The target is dihydrofolate reductase, the enzyme that reduces dihydrofolate to tetrahydrofolate. The site is a hydrophobic patch formed by helices and loops, with a rim rich in lysine and arginine.

Target sequence: MHVAIYVAIAENGVIGRDGGLPWRLSTDLKRFKADTMGKPIIMGRKTYEGIGRPLPGRLNIIVTRDKTWRAEGVEVAHSLEAAIQLATERGRRMVGVDEVCVIGGGEIYAQAMLLADRLHVTHVLAAVDGDAHFPPIDPDSWRIVSSHDVPAGEKDSHPTRYSVYERRRERH

Starting design, a helical minibinder of 64 residues: DEILEKLFKFAEKNMGAMLALEYAEDGNEEAREWLRELYEKAKREGDEDAAEALRYLLRKYFGE

Predicted structure:
Amino acid sequence: MHVAIYVAIAENGVIGRDGGLPWRLSTDLKRFKADTMGKPIIMGRKTYEGIGRPLPGRLNIIVTRDKTWRAEGVEVAHSLEAAIQLATERGRRMVGVDEVCVIGGGEIYAQAMLLADRLHVTHVLAAVDGDAHFPPIDPDSWRIVSSHDVPAGEKDSHPTRYSVYERRRERH
Amino acid sequence: DEILEKLFKFAEKNMGAMLALEYAEDGNEEAREWLRELYEKAKREGDEDAAEALRYLLRKYFGE
Repeated sequence: MHVAIYVAIAENGVIGRDGGLPWRLSTDLKRFKADTMGKPIIMGRKTYEGIGRPLPGRLNIIVTRDKTWRAEGVEVAHSLEAAIQLATERGRRMVGVDEVCVIGGGEIYAQAMLLADRLHVTHVLAAVDGDAHFPPIDPDSWRIVSSHDVPAGEKDSHPTRYSVYERRRERH
Repeated sequence: DEILEKLFKFAEKNMGAMLALEYAEDGNEEAREWLRELYEKAKREGDEDAAEALRYLLRKYFGE
């Protein structure tokens, strides 16, 4: 069971602004939905509140330190490690599920970078203003497995580059 | 399209709006209640442009 990060990152490292996204990428949302459907997804409470409800067809696990916080239709974990453990245990009972998906926000991404095996990165080909950032993707730790440009469609504010990264192995 | 631009402006601070539209375009019935919730949020916030756009989507995809 792999841990995968799904994230869109602007050229200046921005991933969010005021609890939202400073872009619209319909093409990316279609890919995100297709790639995560039926899988466990892990997110911070602020990201969940920005979405507004559980994402359909997926096990939603919300990370929060608030031990009294609850929401209908989601599981709650009080650390990222606990969320990954729950996601992994439940994912083993799911047919064809080989990964758990970390989908934000900034605090969760910073922690998840220490644990993830893959990054699914949508590079937004613009610098935008924002108040949440993704940590640098160190090429000594991460290698590009695939990458291709995605032109902006009618419902996309920017062109993007979709890149998949794998963590470099240390032993052998 | 004027309706889409109103939706996009709302979506800058309501990321669920773009997801709801995606599900509605796929014919997923769960989008009905999601769009209703977003519509009520837009109304509470006094965002009449967003409310107009969301009402249009409810009518277009779900006959409401």

At the outset, binder M15, L19 and W34 cover the patch, which includes target L21, L29, I51, L55 and P56. Binder E22, E25, D26 and E37 form salt bridges along the rim, where the target presents K30, K33, R53 and K155. Each variant is made from the running best, initially the starting design. Every effect comes from comparing predicted interfaces, so structures and outcomes alike are computed, not measured.

The first variant is F8→I, in binder helix 1, where the phenylalanine rests against target R24 and K155. With this change, the predicted interaction is undisturbed. The isoleucine only grazes R24, while binder M18 now leans on that arginine and binder M15 gains a backbone hydrogen bond to target G19. These contacts may offset the loss of the ring and of a backbone bond from binder E12 to target L21. F8 stays.

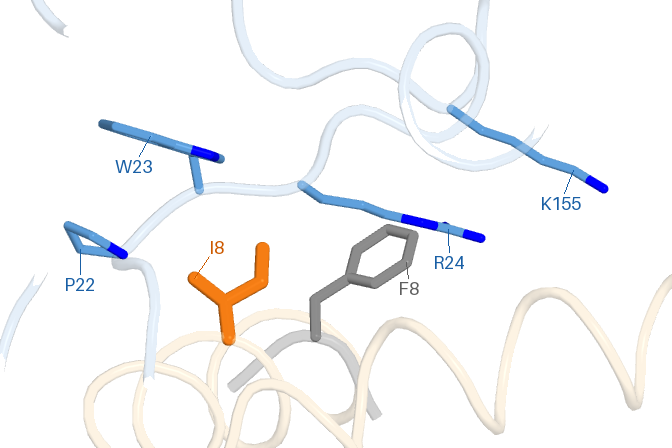
F8→I beside target P22, W23, R24 and K155, with the old side chain in gray, the new one in orange and target residues in blue. The close-ups each come from a single predicted structure, whose polar contacts are dashed; the text goes by what most predictions agree on, which may be fewer bonds.

Y23→R replaces a helix 2 tyrosine that lies against target K33 and P56 and hydrogen-bonds to R58. Here is the call: predicted binding is down. The arginine still reaches P56, but it loses the hydrogen bond and brings a positive charge close to K33 and R58. Repulsion from this basic rim probably adds to the cost of removing the ring, and the tyrosine is kept.

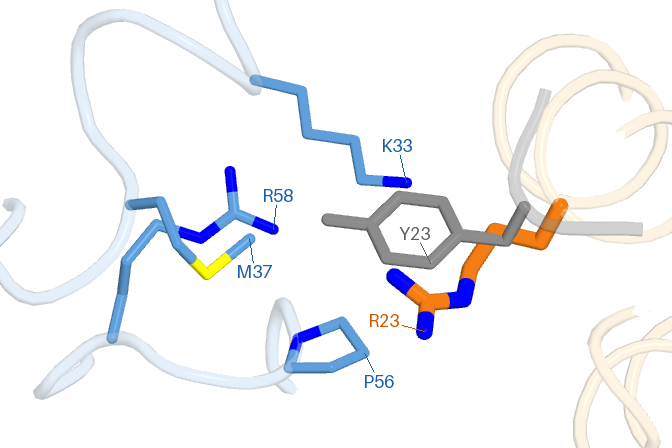
Y23→R with target K33, M37, P56 and R58.

F10→W enlarges a helix 1 residue that has no lasting contact with the target. Computed against the running best, the outcome is flat for binding. The tryptophan finds no partner on the target either, and binder F8 slips off target K155. Extra aromatic surface seems to offer little where it cannot reach the site, and the change is set aside.

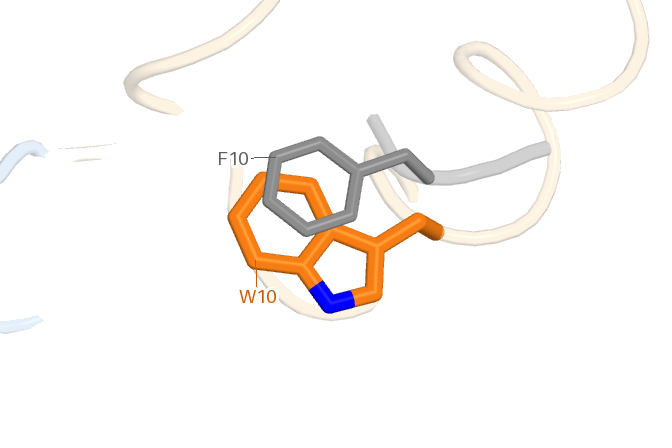
F10→W, with no target residue near enough to be drawn.

K13→Y alters a helix 1 lysine that just brushes target D18. Incorporating it is predicted to reduce affinity. The tyrosine makes a new hydrogen bond to target R17, so the contacts alone do not explain the result. One possibility is that a positive charge near the acidic D18 is worth more than that bond. K13 remains.

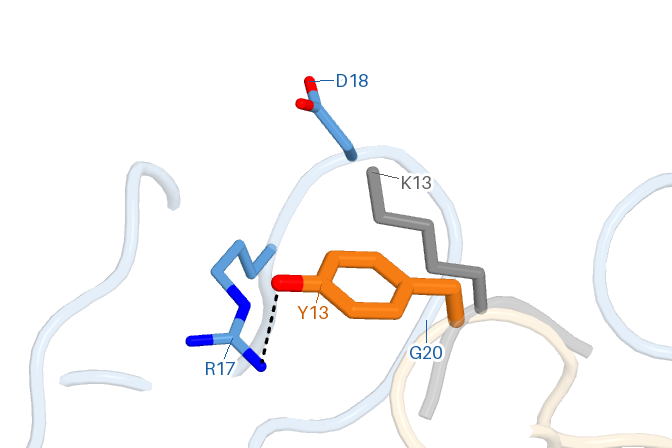
K13→Y near target R17, D18 and G20.

The next change is E30→M, at a helix 3 glutamate that sits against target P56. The modelled hold on the target is neither tighter nor looser. Methionine keeps the proline contact, which suggests that this contact does not need a negative charge. Elsewhere, binder E22 loses its salt bridges to target K30 and K33, with no evident net cost. The change is not adopted.

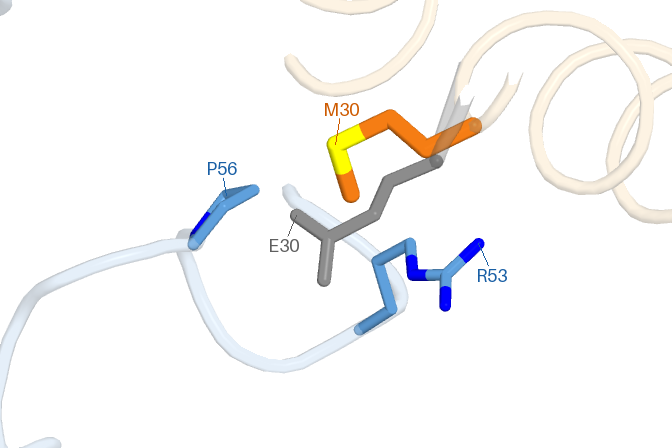
E30→M alongside target R53 and P56.

E30→R reverses the charge of that same glutamate next to target P56. Due to this change, the predicted interaction is undermined. Arginine also touches P56, but binder W34 comes away from target L55 and P56, and binder E22 loses its bridge to target K33. Since neutral methionine is tolerated, the likely problem is a positive charge near target R53 on an already basic surface. E30 stays.

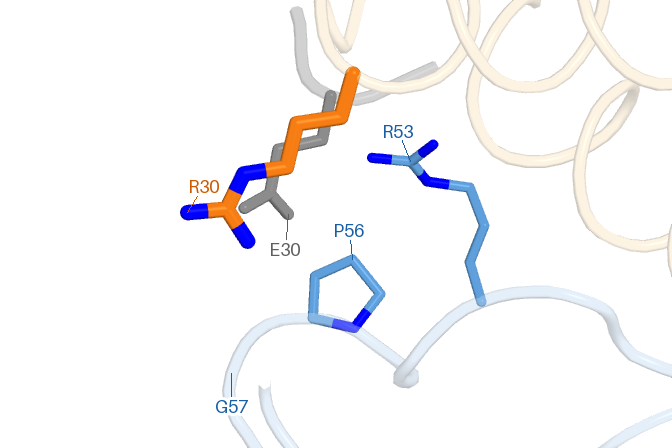
E30→R with target R53, P56 and G57.

F8→Y adds a hydroxyl to the helix 1 ring that meets target R24 and K155. The computed call is that binding is flat. Tyrosine stays on R24 but leaves K155, and the salt bridges of binder E22 drop out. Together with the isoleucine variant, this suggests that position 8 is not very selective. The phenylalanine is retained.

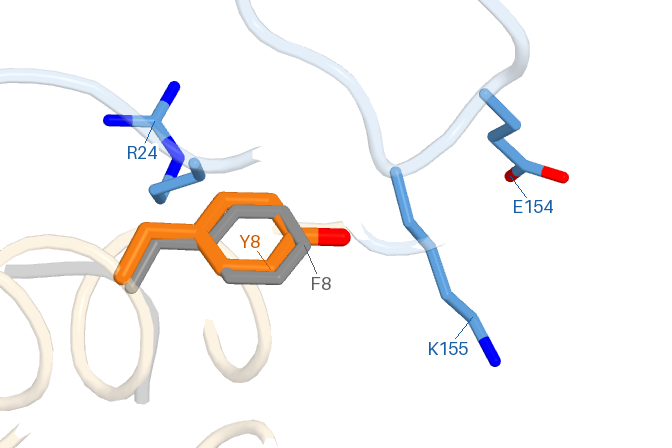
F8→Y beside target R24, E154 and K155.

M15→L falls at the start of helix 2, where methionine contacts target L21, G50 and I51 and shares a backbone hydrogen bond with G50. Against the running best, the computed outcome is neutral for binding. Leucine preserves all of this and adds target G20, while binder W34 loses touch with target L55 and P56. One aliphatic side chain apparently stands in for the other, and the change is not carried forward.

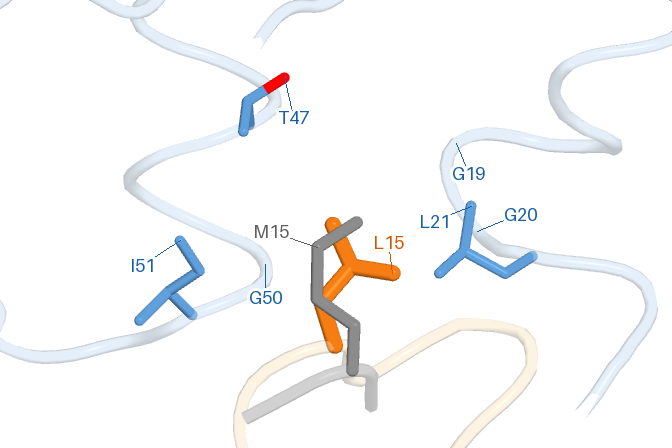
M15→L among target G19, G20, L21, T47, G50 and I51.

E33→Q removes the charge from a helix 3 residue at the very edge of contact with target R53. Incorporating it is not expected to alter affinity. Glutamine is just as marginal a neighbour of R53. The glutamate has no salt bridge to lose, which probably explains why its charge matters little. The starting design is still the running best.

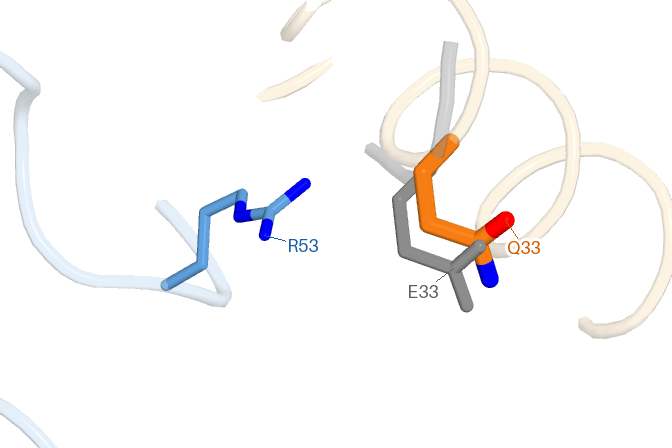
E33→Q next to target R53.

M15→P returns to the methionine that lies against target L21, G50 and I51. The predicted effect on the binder's hold: tighter. Proline keeps L21 and G50 but gives up I51 and the backbone hydrogen bond, so added contact is not the explanation. Proline often suits the first turn of a helix, and it may steady the start of helix 2 against the target's glycine-containing surface. This variant becomes the running best.

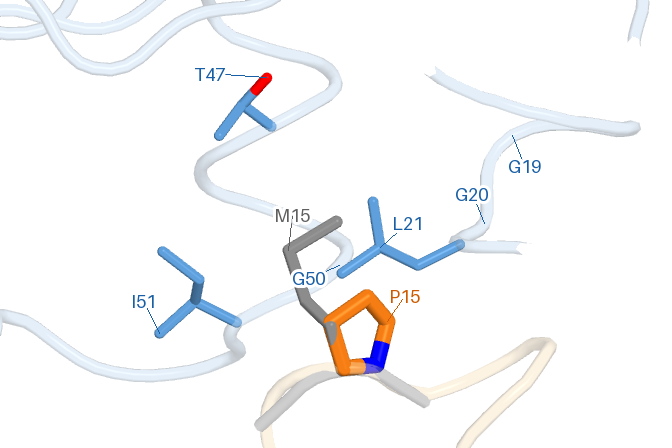
M15→P among target G19, G20, L21, T47, G50 and I51.

K13→R changes the helix 1 lysine, which in the new running best forms a salt bridge with target D18. The modelled interaction is undisturbed by the swap. Arginine makes no persistent contact, while binder E12 picks up a salt bridge to target R17. One ion pair may compensate for the other, and arginine, unlike the earlier tyrosine, preserves the positive charge. K13 is kept.

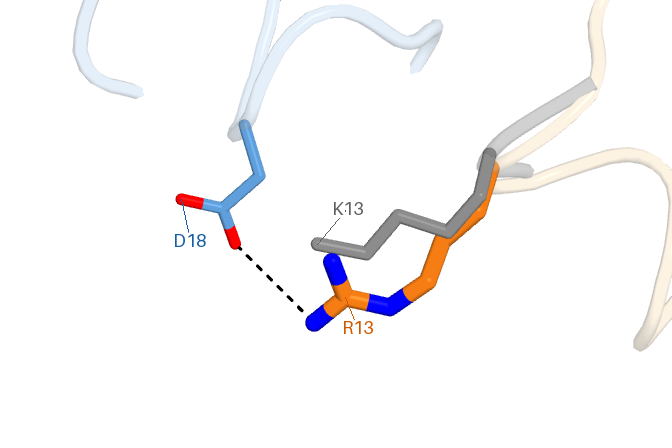
K13→R near target D18.

E37→W puts a large aromatic ring in place of the helix 3 glutamate that pairs with target R53. Here the call is that predicted binding goes down. Tryptophan settles against target G52, but the salt bridge is gone, and binder E22 also loses its bridges to target K30 and K33. Contact with a glycine seems a poor trade for this charge pairing. E37 stays.

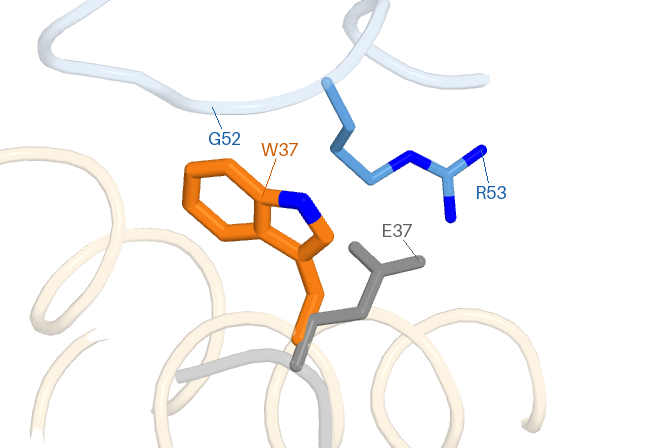
E37→W with target G52 and R53.

L21→A shortens the binder's own L21, a helix 2 residue that in the running best leans on target K155. Computed against that design, the outcome is negative for binding. Alanine makes no stable contact with the target, and binder E22 loses its bridge to target K33. The leucine probably helps by covering the hydrocarbon stem of K155, and it may also support the binder's fold. It is retained.

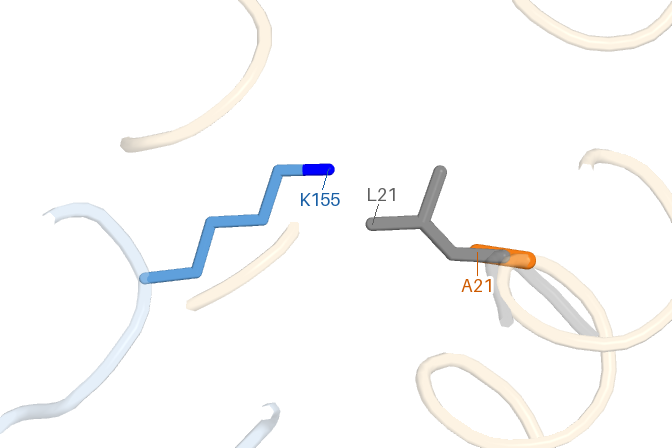
Binder L21→A beside target K155.

L19→Y enlarges the helix 2 leucine that sits on target L29 and I51, in the middle of the hydrophobic patch. Incorporating it is predicted to boost affinity. Tyrosine keeps both partners and extends to target L55, while binder E22 now also meets target L29. The ring likely fills room that leucine leaves empty. Y19 joins P15 in the running best.

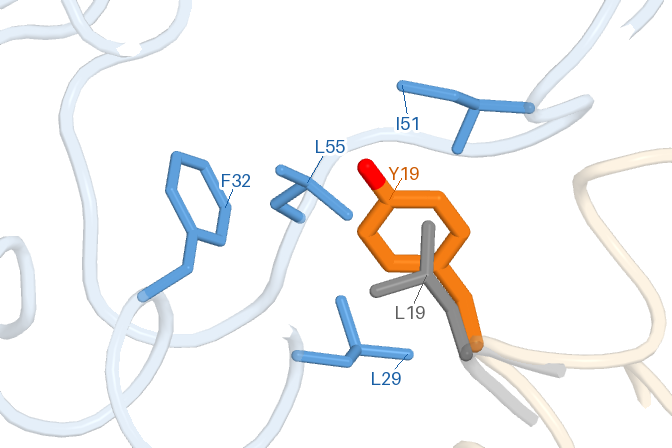
L19→Y with target L29, F32, I51 and L55.

The change E37→W is now made with Y19 in place, the glutamate still paired with target R53. The modelled hold on the target is looser. Tryptophan again trades that pairing for contact with target G52, and binder E22 again loses its salt bridges. Binder Y19 gains target F32 and binder W34 gains target L55, but this is apparently not enough. A setback in both backgrounds supports a preference for the acid, which is kept.

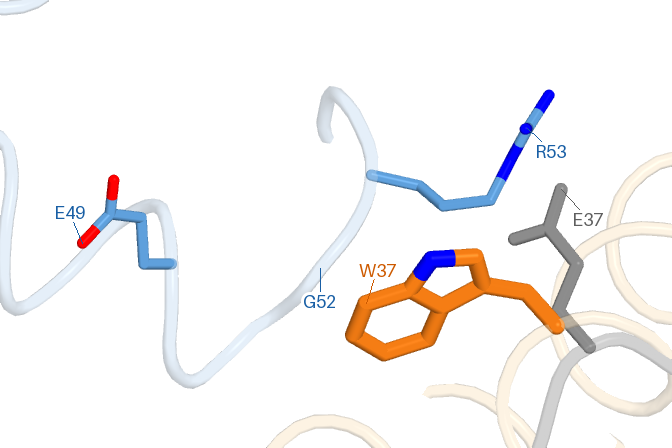
E37→W near target E49, G52 and R53.

N28→Y lies in the loop between binder helices 2 and 3, where asparagine only skims target P56. Due to this change, the predicted interaction is reinforced. Tyrosine makes full contact with the proline, binder E33 closes onto target R53, and binder W34 reaches target L55. Aromatic rings pair well with proline, so the gain plausibly comes from covering this edge of the patch. Y28 is carried forward with P15 and Y19.

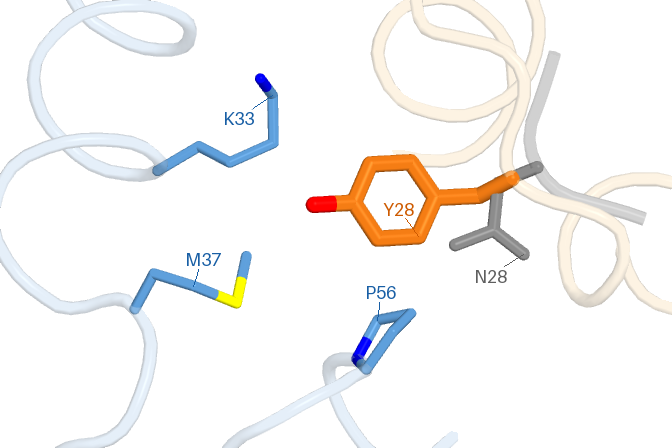
N28→Y alongside target K33, M37 and P56.

P15→E replaces the proline at the head of helix 2, which now rests on target G20 and G50. The call for this variant: predicted binding is flat. Glutamate contacts target L21 instead. Like proline, and more than methionine or leucine, glutamate is favoured in the first turn of a helix, so a good helix start may matter more here than any particular contact. P15 stays.

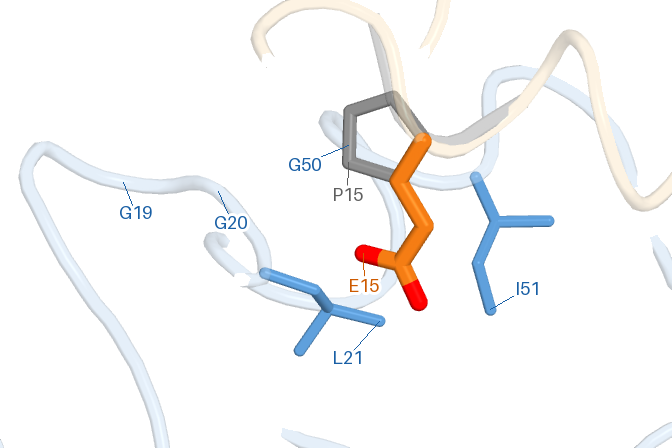
P15→E among target G19, G20, L21, G50 and I51.

W34→D swaps a helix 3 tryptophan for a small acid. The tryptophan spans target I51, R53, L55 and P56 and hydrogen-bonds to the backbone of I51. Computed against the running best, the outcome is strongly negative for binding. Aspartate keeps only R53, with which it forms a salt bridge, and binder Y28 and E30 both lose target P56. An ion pair apparently cannot replace a ring that covers the patch and may hold its neighbours in position. W34 is kept.

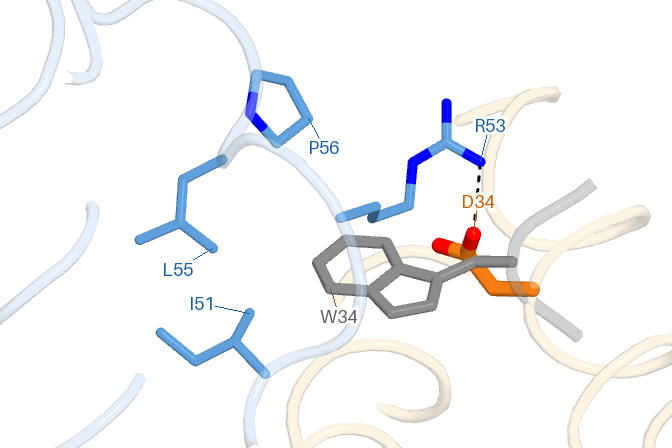
W34→D with target I51, R53, L55 and P56.

The overall best design carries M15→P, L19→Y and N28→Y. Its predicted binding is far better than that of the starting design, and its interface is modelled with confidence.

Final sequence: DEILEKLFKFAEKNPGAMYALEYAEDGYEEAREWLRELYEKAKREGDEDAAEALRYLLRKYFGE

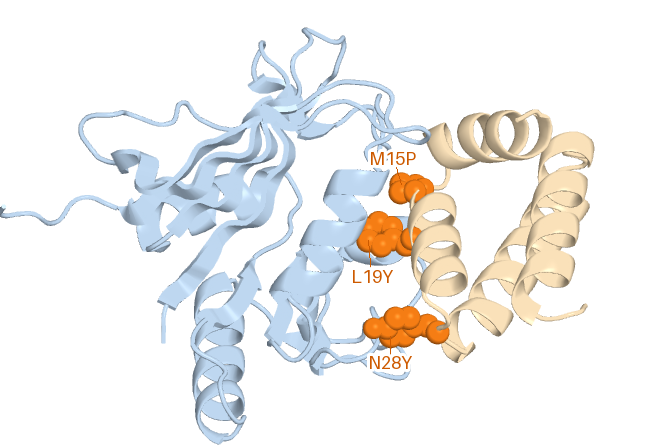
The whole final complex, with the target in pale blue, the binder in pale orange and the side chains that differ from the start as orange spheres.

For this target, the predictions favour an aromatic centre with an acidic border. Binder W34 and Y19 together cover target L29, I51, L55 and P56, and replacing W34 with aspartate causes the largest predicted loss. Binder Y23 and Y28 add rings around target P56, with Y23 also hydrogen-bonding to target R58. At binder position 15, the start of helix 2, proline is favoured over methionine, and glutamate does about as well as proline.

Around that centre, the predictions favour keeping binder E37 opposite target R53, leucine over alanine at binder position 21, and a basic residue over tyrosine at position 13. Binder E22, E25 and D26 complement the target's K30, K33 and K155, although none is changed directly and the E22 bridges sometimes vanish without a predicted penalty. Binder positions 8, 10 and 33 tolerate the replacements tried but gain nothing from them. The changes to avoid are positive charges facing the basic rim, as at binder positions 23 and 30, a bulky ring in place of the acid at 37, and a small charged residue in place of the ring at 34.